# A minibinder along a β-sheet edge of a YncE family protein

The binder covers the edge of a β-sheet in the target, a YncE family protein from Actinomycetota, along with the strands and loops on either side. In this 66-residue minibinder, the second strand pairs with that edge through backbone hydrogen bonds, and the third helix lies across neighbouring side chains.

Target sequence: MGDTKVAVVSLEDYSVRWLEGVGLGPRHVVLSPDGRWLYSTNNKGGTVSKVDTTTGEVVADVSTGSQPRSMDISTDGTALYVVNYGSDSMTKLATDGMRELDEVPTGANPIGISYDDSTGRVWVASYAGTIDVYDEVI

Starting binder: QNIVIPLGKGIARYLTEAGIVEILEKYPLTEKQREQLVKVVRQLIEDFLEESDDEDDLLKIVIVKN

Predicted complex (target, then binder):
């Protein structure tokens, strides 16, 4: 199984930082809207890491489910939506404190996720060929 | 403004300097920033290909304003 190697490049001085210390088997990364925070799904470890892009420090590493893969972030940067390939679920995390807000079942082996800011919906594609749609609104 | 460039090994091996320029031209970067980033990205690809031992490895280049 391949890993994701992450290099962060500053537009200020063009310095490069290779991210070390993220959880095991990084699979997908997203940035907060302001570029301050990087989030990595760590497939082998079953976690999501939060990284400060200015220091390279891993500030949180939290469990989500088995074999997290794709992830997306809400437009305002307050919520992460993570699909867990091995446990057939999606986890919603608050980015402040990386706290679990919800976990819902998906179709078998979810592989893709997209947050749609125009509707406030989350779309999950599963390997079995299903697409599930989740409303963010109560 | 957030820039994430994902590259698999298959694409990374064949990506020319002209291809890197084409990728970077999609973003609102100054000519100076593009010129510098082309050099950085090319070096990152070389380092990635040298260090990577799995054909399924991915390189993600994250470009930040900080």
């Amino acid at each position: 199984m391949g890993d994701t190697k992450v290099a962060v490049v500053s537009l200020e001085d063009y310095s490069v930082r290779w991210l070390e210390g993220v959880g095991l088997g990084p699979r997908h990364v997203v940035l907060s809207p302001d570029g301050r925070w990087l989030y990595s799904t760590n497939n082998k470890g079953g976690t999501v890491s939060k990284v400060d892009t200015t220091t390279g420090e891993v500030v949180a590493d939290v469990s989500t489910g088995s074999q997290p893969r794709s992830m997306d972030i809400s437009t305002d940067g307050t919520a992460l939506y993570v699909v867990n390939y091995g446990s057939d679920s999606m986890t919603k995390l608050a980015t402040d404190g990386m706290r679990e807000l919800d976990e819902v079942p998906t179709g078998a082996n979810p592989i893709g996720i997209s947050y749609d800011d125009s509707t406030g919906r989350v779309w999950v594609a599963s390997y079995a060929g299903t697409i599930d749609v989740y409303d963010e609104v109560i | 403004q957030n820039i994430v460039i994902p590259l698999g090994k298959g694409i990374a091996r064949y990506l020319t300097e002209a291809g890197i320029v084409e990728i970077l031209e999609k973003y609102p970067l100054t000519e100076k920033q593009r010129e510098q980033l082309v050099k950085v990205v090319r070096q990152l690809i070389e380092d990635f290909l040298e260090e990577s031992d799995d054909e399924d490895d991915l390189l993600k280049i994250v470009i930040v304003k900080n």

All structures and effects on binding described here come from a computational model, and none was measured. Each round makes one change to the best design so far and is compared with it. A change is carried forward only if it is predicted to strengthen binding.

## The third helix and the binder's C-terminal end

Round 1. Binder L37 sits in the third helix. What does shortening it with L37A do?

Prediction: The change is predicted to weaken binding. Leucine rests against target L11 and Y14, whereas the alanine variant cannot be placed reliably on the target. A lone methyl group is probably too small to fill this hydrophobic site.

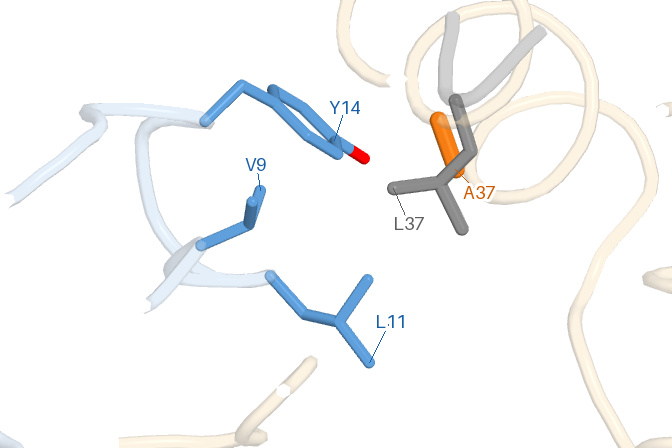
L37A, with the old side chain in gray, the new one in orange, and target V9, L11 and Y14 in blue. Each close-up shows one of several predicted models, with close polar atoms joined by dashes; some don't hold up in repeat predictions, and the text doesn't count them.

Round 2. What follows from V64T, which puts a hydroxyl near the end of the binder's pairing strand?

Prediction: Binding is predicted to stay about the same. Threonine gives up valine's packing against target V8 but hydrogen-bonds to the backbone of target G35, and the backbone bonds to target V9 and L11 persist. The loss and gain may offset each other.

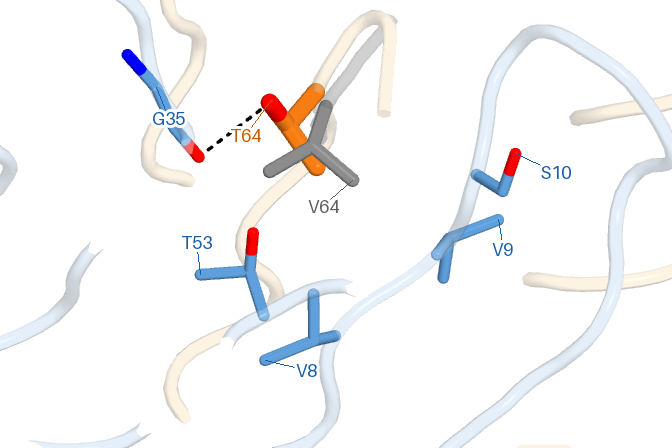
V64T beside target V8, V9, S10, G35 and T53.

Round 3. Does K65R, in the binder's C-terminal tail, make a difference?

Prediction: No real shift in binding is expected. Lysine only grazes target L11 and E12, and arginine only L11. Binder N2 also loses its hydrogen bond to the backbone of target P33, at no evident cost. Both side chains are positive, and neither seems to contribute much.

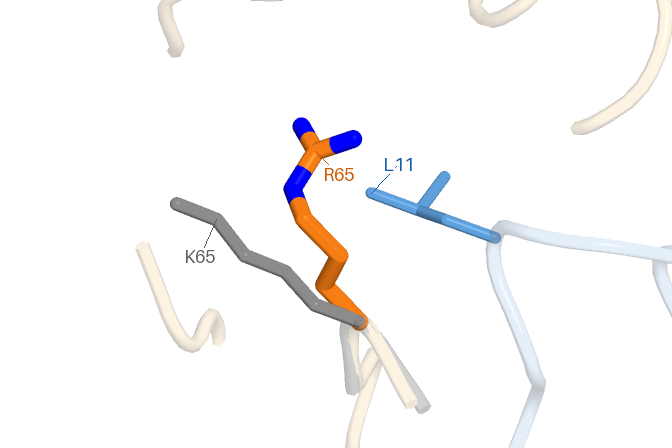
K65R near target L11.

Round 4. In the third helix, F48L trades an aromatic ring for a smaller aliphatic group. How does the design fare?

Prediction: It is predicted to bind more weakly. Phenylalanine lies against target K5, while leucine makes no lasting contact with the target. Lysine has a long hydrocarbon stem beneath its charge, and the ring presumably reaches this surface where leucine falls short.

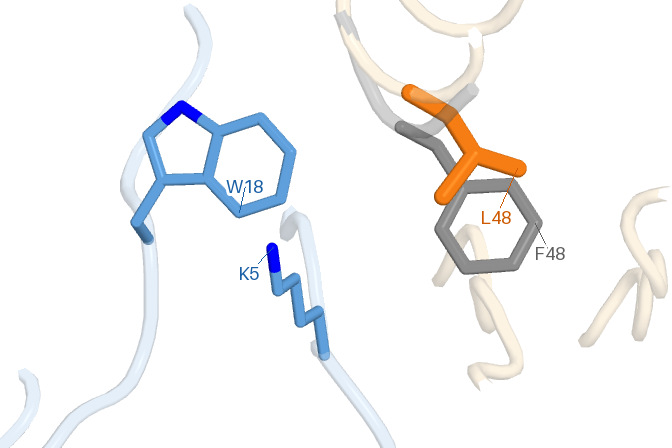
F48L with target K5 and W18.

Round 5. What does the extra carbon of V64I do on the pairing strand?

Prediction: Modelled binding is essentially unchanged. Isoleucine retains the contact with target V8 and the backbone bonds to target V9 and L11, and it also reaches target L31. Meanwhile binder K60 loses its contact with target V29, which may cancel the gain.

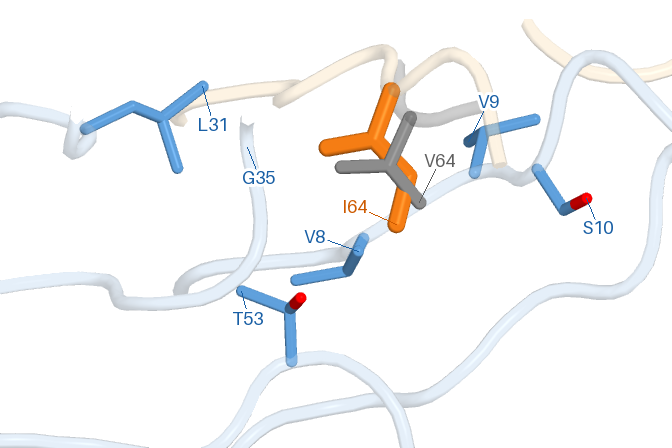
V64I among target V8, V9, S10, L31, G35 and T53.

Round 6. How does the helix respond to an aromatic side chain with L37Y?

Prediction: This change is predicted to weaken binding greatly. Leucine's fit against target L11 and Y14 gives way to a complex with no dependable arrangement. A long, rigid phenol may crowd the site, though no trustworthy contacts are available to confirm it.

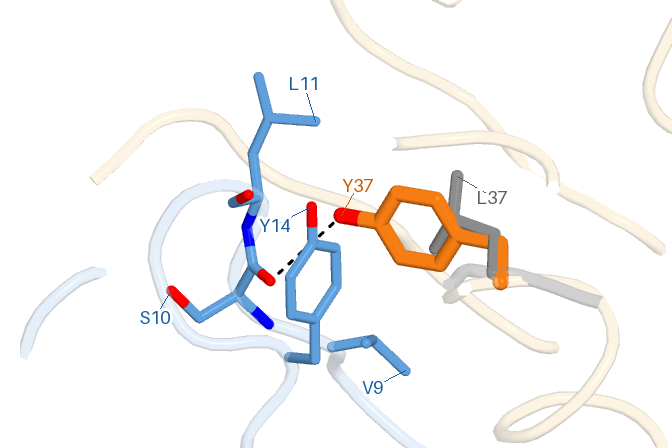
L37Y with target V9, S10, L11 and Y14.

## The binder's loops and the helix face

Round 7. D56N removes a negative charge from the binder loop leading into the pairing strand. What is the effect?

Prediction: The variant is predicted to bind about as tightly as before. Both aspartate and asparagine merely brush target G2 and D3. Removing a charge near another aspartate could ease repulsion, but the contact is apparently too slight to matter.

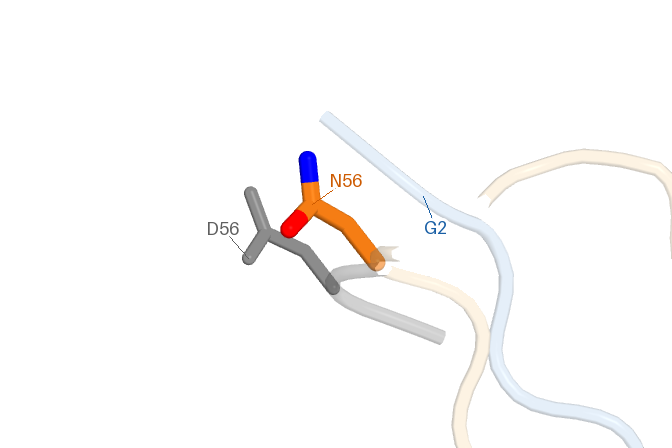
D56N near target G2.

Round 8. What happens when L37W places tryptophan on the helix face?

Prediction: The design is predicted to bind far more weakly. Where leucine meets target L11 and Y14, tryptophan leaves the binder without a well-defined placement. Together with alanine and tyrosine, this suggests a site suited to leucine's size and shape, where excess bulk costs more than missing bulk.

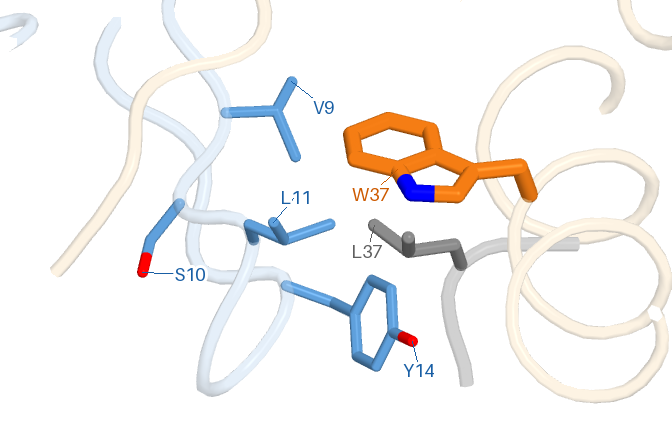
L37W with target V9, S10, L11 and Y14.

Round 9. A turn earlier in the helix, Q33I replaces a polar side chain with a hydrophobic one. Does binding shift?

Prediction: Computed binding holds roughly level. Glutamine leans on target L11, while isoleucine only skims target L11 and Y14, and binder L29 loses its own contact with target L11. The contacts do not explain why these losses are tolerated.

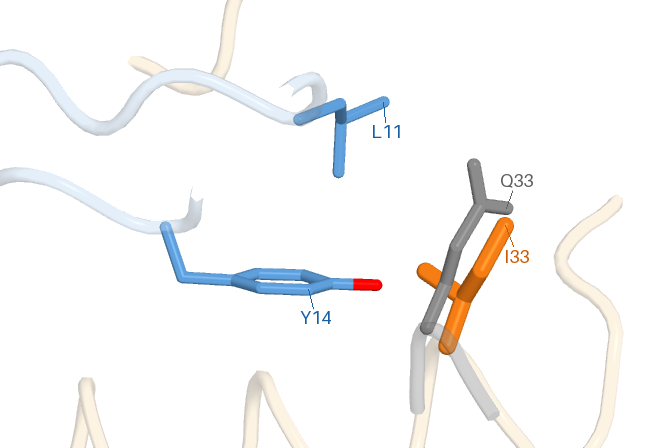
Q33I beside target L11 and Y14.

Round 10. N66Q lengthens the binder's C-terminal side chain by one methylene. What results?

Prediction: The change is predicted to strengthen binding and is carried forward. Asparagine hydrogen-bonds to target T53 and rests on target T54. Glutamine instead bonds to the backbone of target G35, while its own backbone bonds to target S10. Binder V64 also gains contact with target L31. The longer amide may let the end of the strand settle more closely.

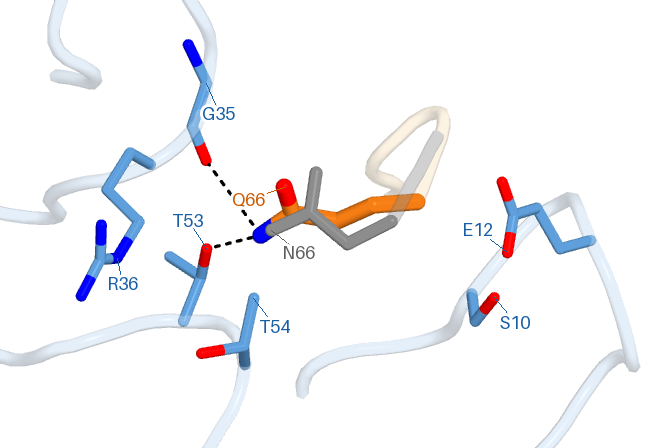
N66Q among target S10, E12, G35, R36, T53 and T54.

## The paired strand and the helix beside it

Round 11. With Q66 now in the binder, what does F48Q do in the third helix?

Prediction: A large weakening of binding is predicted. Phenylalanine covers target K5, but with glutamine the binder's position becomes uncertain. Since leucine also falls short here, the site probably favors a broad nonpolar ring, from which a flexible polar amide departs even further.

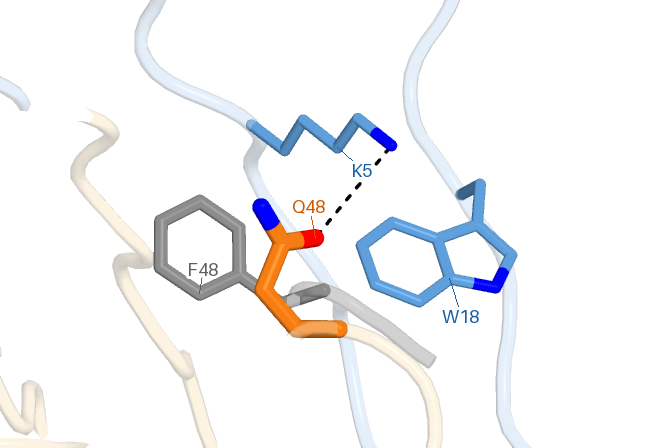
F48Q with target K5 and W18.

Round 12. L58F introduces a ring at the start of the pairing strand. How does it compare?

Prediction: Predicted binding hardly moves. The backbone bonds to target D3 and K5 survive. Leucine's contact with target T4 disappears, while binder L59 gains one with target K5. Position 58 seems to contribute mainly through its backbone.

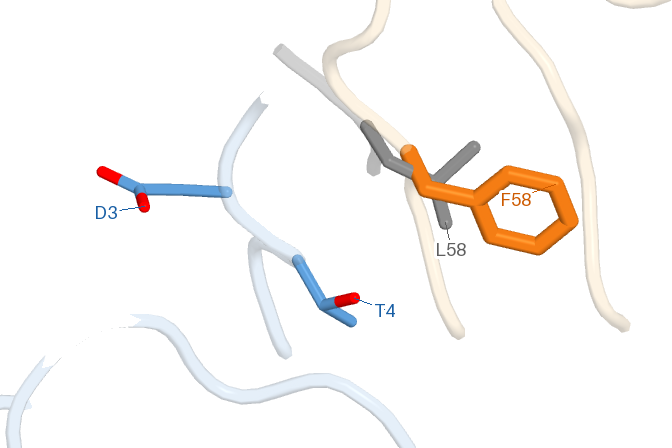
L58F beside target D3 and T4.

Round 13. What comes of Q33S, which puts a small hydroxyl-bearing residue in the helix?

Prediction: Serine is predicted to weaken binding. It forms a hydrogen bond to target Y14 but lacks glutamine's packing against target L11. Isoleucine loosens that packing without penalty, so the lost contact is an incomplete explanation. Serine may simply leave too little bulk beside this hydrophobic patch.

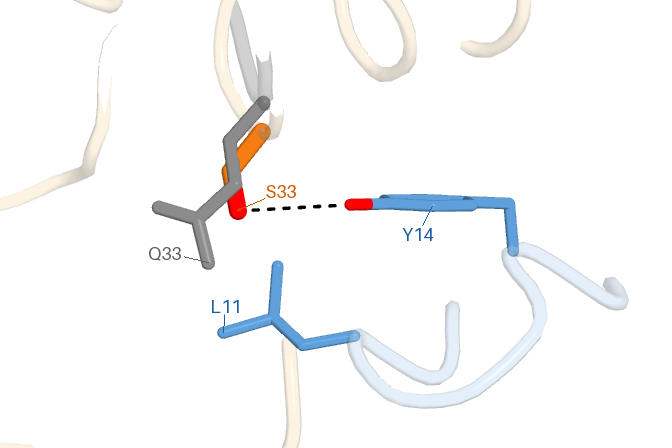
Q33S beside target L11 and Y14.

Round 14. Within the pairing strand, K60F exchanges a charged side chain for an aromatic one. What is the outcome?

Prediction: The variant is predicted to bind far more tightly and becomes the best design so far. Lysine touches target T4 and hydrogen-bonds to the backbone of target R27. Phenylalanine gives up that bond and nestles among target T4, V6, R27, H28 and V29, keeping the backbone pairing with target K5 and A7.

Elsewhere, binder V4, L59 and V64 gain contacts with target L31, K5 and G35, respectively. The ring likely fills a hollow between target strands, burying nonpolar surface without the cost of stripping water from a charge.

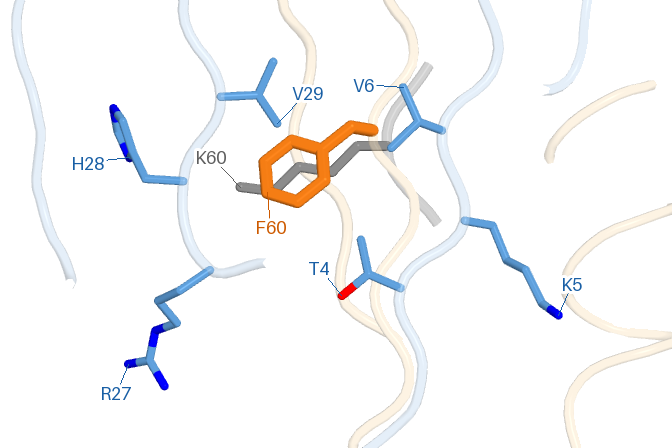
K60F among target T4, K5, V6, R27, H28 and V29.

Round 15. On the binder carrying F60 and Q66, what does a negative charge from Q36E do in the helix?

Prediction: Binding is expected to remain much the same. Glutamine and glutamate both lie against target Y14. Their similar shapes probably supply the same contact, with little role for charge.

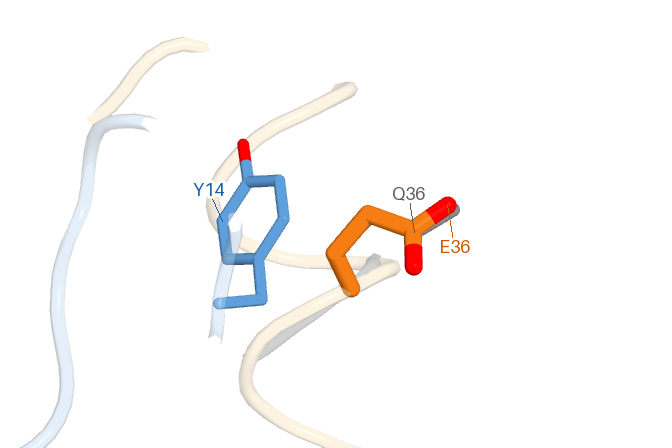
Q36E beside target Y14.

Round 16. Does enlarging a hydrophobic helix residue with V38I affect binding?

Prediction: The change is predicted to be neutral. Neither valine nor isoleucine stays in touch with the target, so the added carbon presumably has nothing to offer the interface.

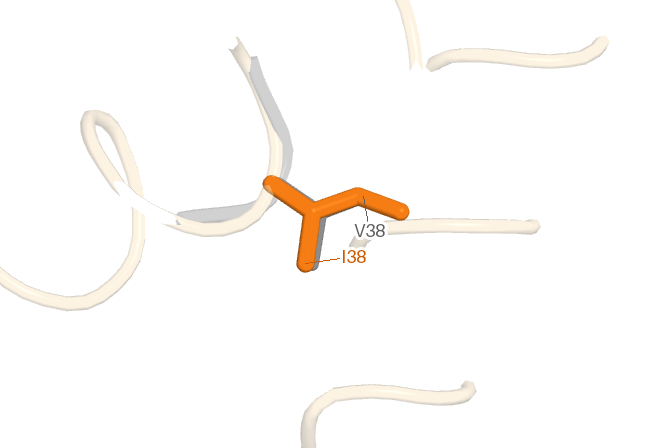
V38I, with no target residue close enough to be drawn.

Round 17. What about trimming a side chain on the pairing strand with I61V?

Prediction: The two designs are predicted to bind about equally. Each residue makes only glancing contact with target A7 and V9. Both are β-branched and suit a strand, which may be why the exchange is tolerated.

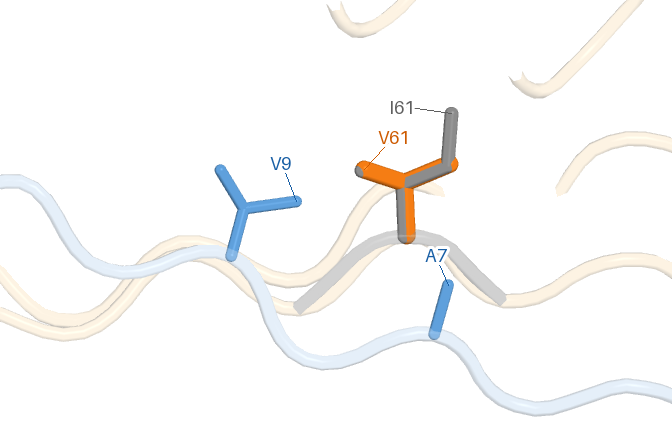
I61V near target A7 and V9.

## The whole interface

The best design overall carries N66Q and K60F. It is predicted to bind far more tightly than the starting binder, and its interface is modelled with confidence.

Final binder: QNIVIPLGKGIARYLTEAGIVEILEKYPLTEKQREQLVKVVRQLIEDFLEESDDEDDLLFIVIVKQ

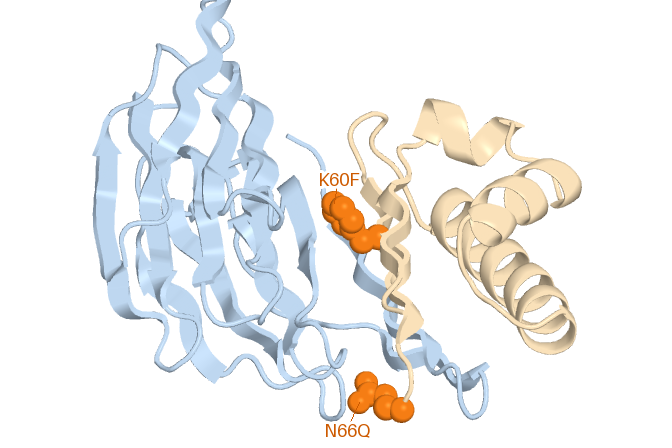
The whole final complex, with the target in pale blue, the binder in pale orange, and the side chains changed by K60F and N66Q as orange spheres.

The predictions favor a binder that extends the target's sheet, with the backbones of binder residues 58, 60, 62 and 64 pairing along target D3 to L11. On that strand, phenylalanine is strongly preferred to lysine at position 60, where it reaches target T4, V6 and R27 to V29. Binder V62, never varied, covers target V8, L31 and L38, while position 64 accepts valine, isoleucine or threonine. Glutamine is favored over asparagine at binder position 66, although the reason is uncertain: in the final complex it keeps the bond to target S10 but contacts target T53 and T54 in place of G35.

On the binder's helix, the predictions favor leucine at 37 against target L11 and Y14, phenylalanine at 48 against target K5, and a side chain as substantial as glutamine or isoleucine at 33. Binder V40 and L44 complete this hydrophobic face but are untested. The changes tried at binder positions 36, 38, 56, 58, 61 and 65 make little predicted difference. The choices to avoid are alanine or a bulky aromatic at 37, a smaller or polar replacement for the ring at 48, and serine at 33.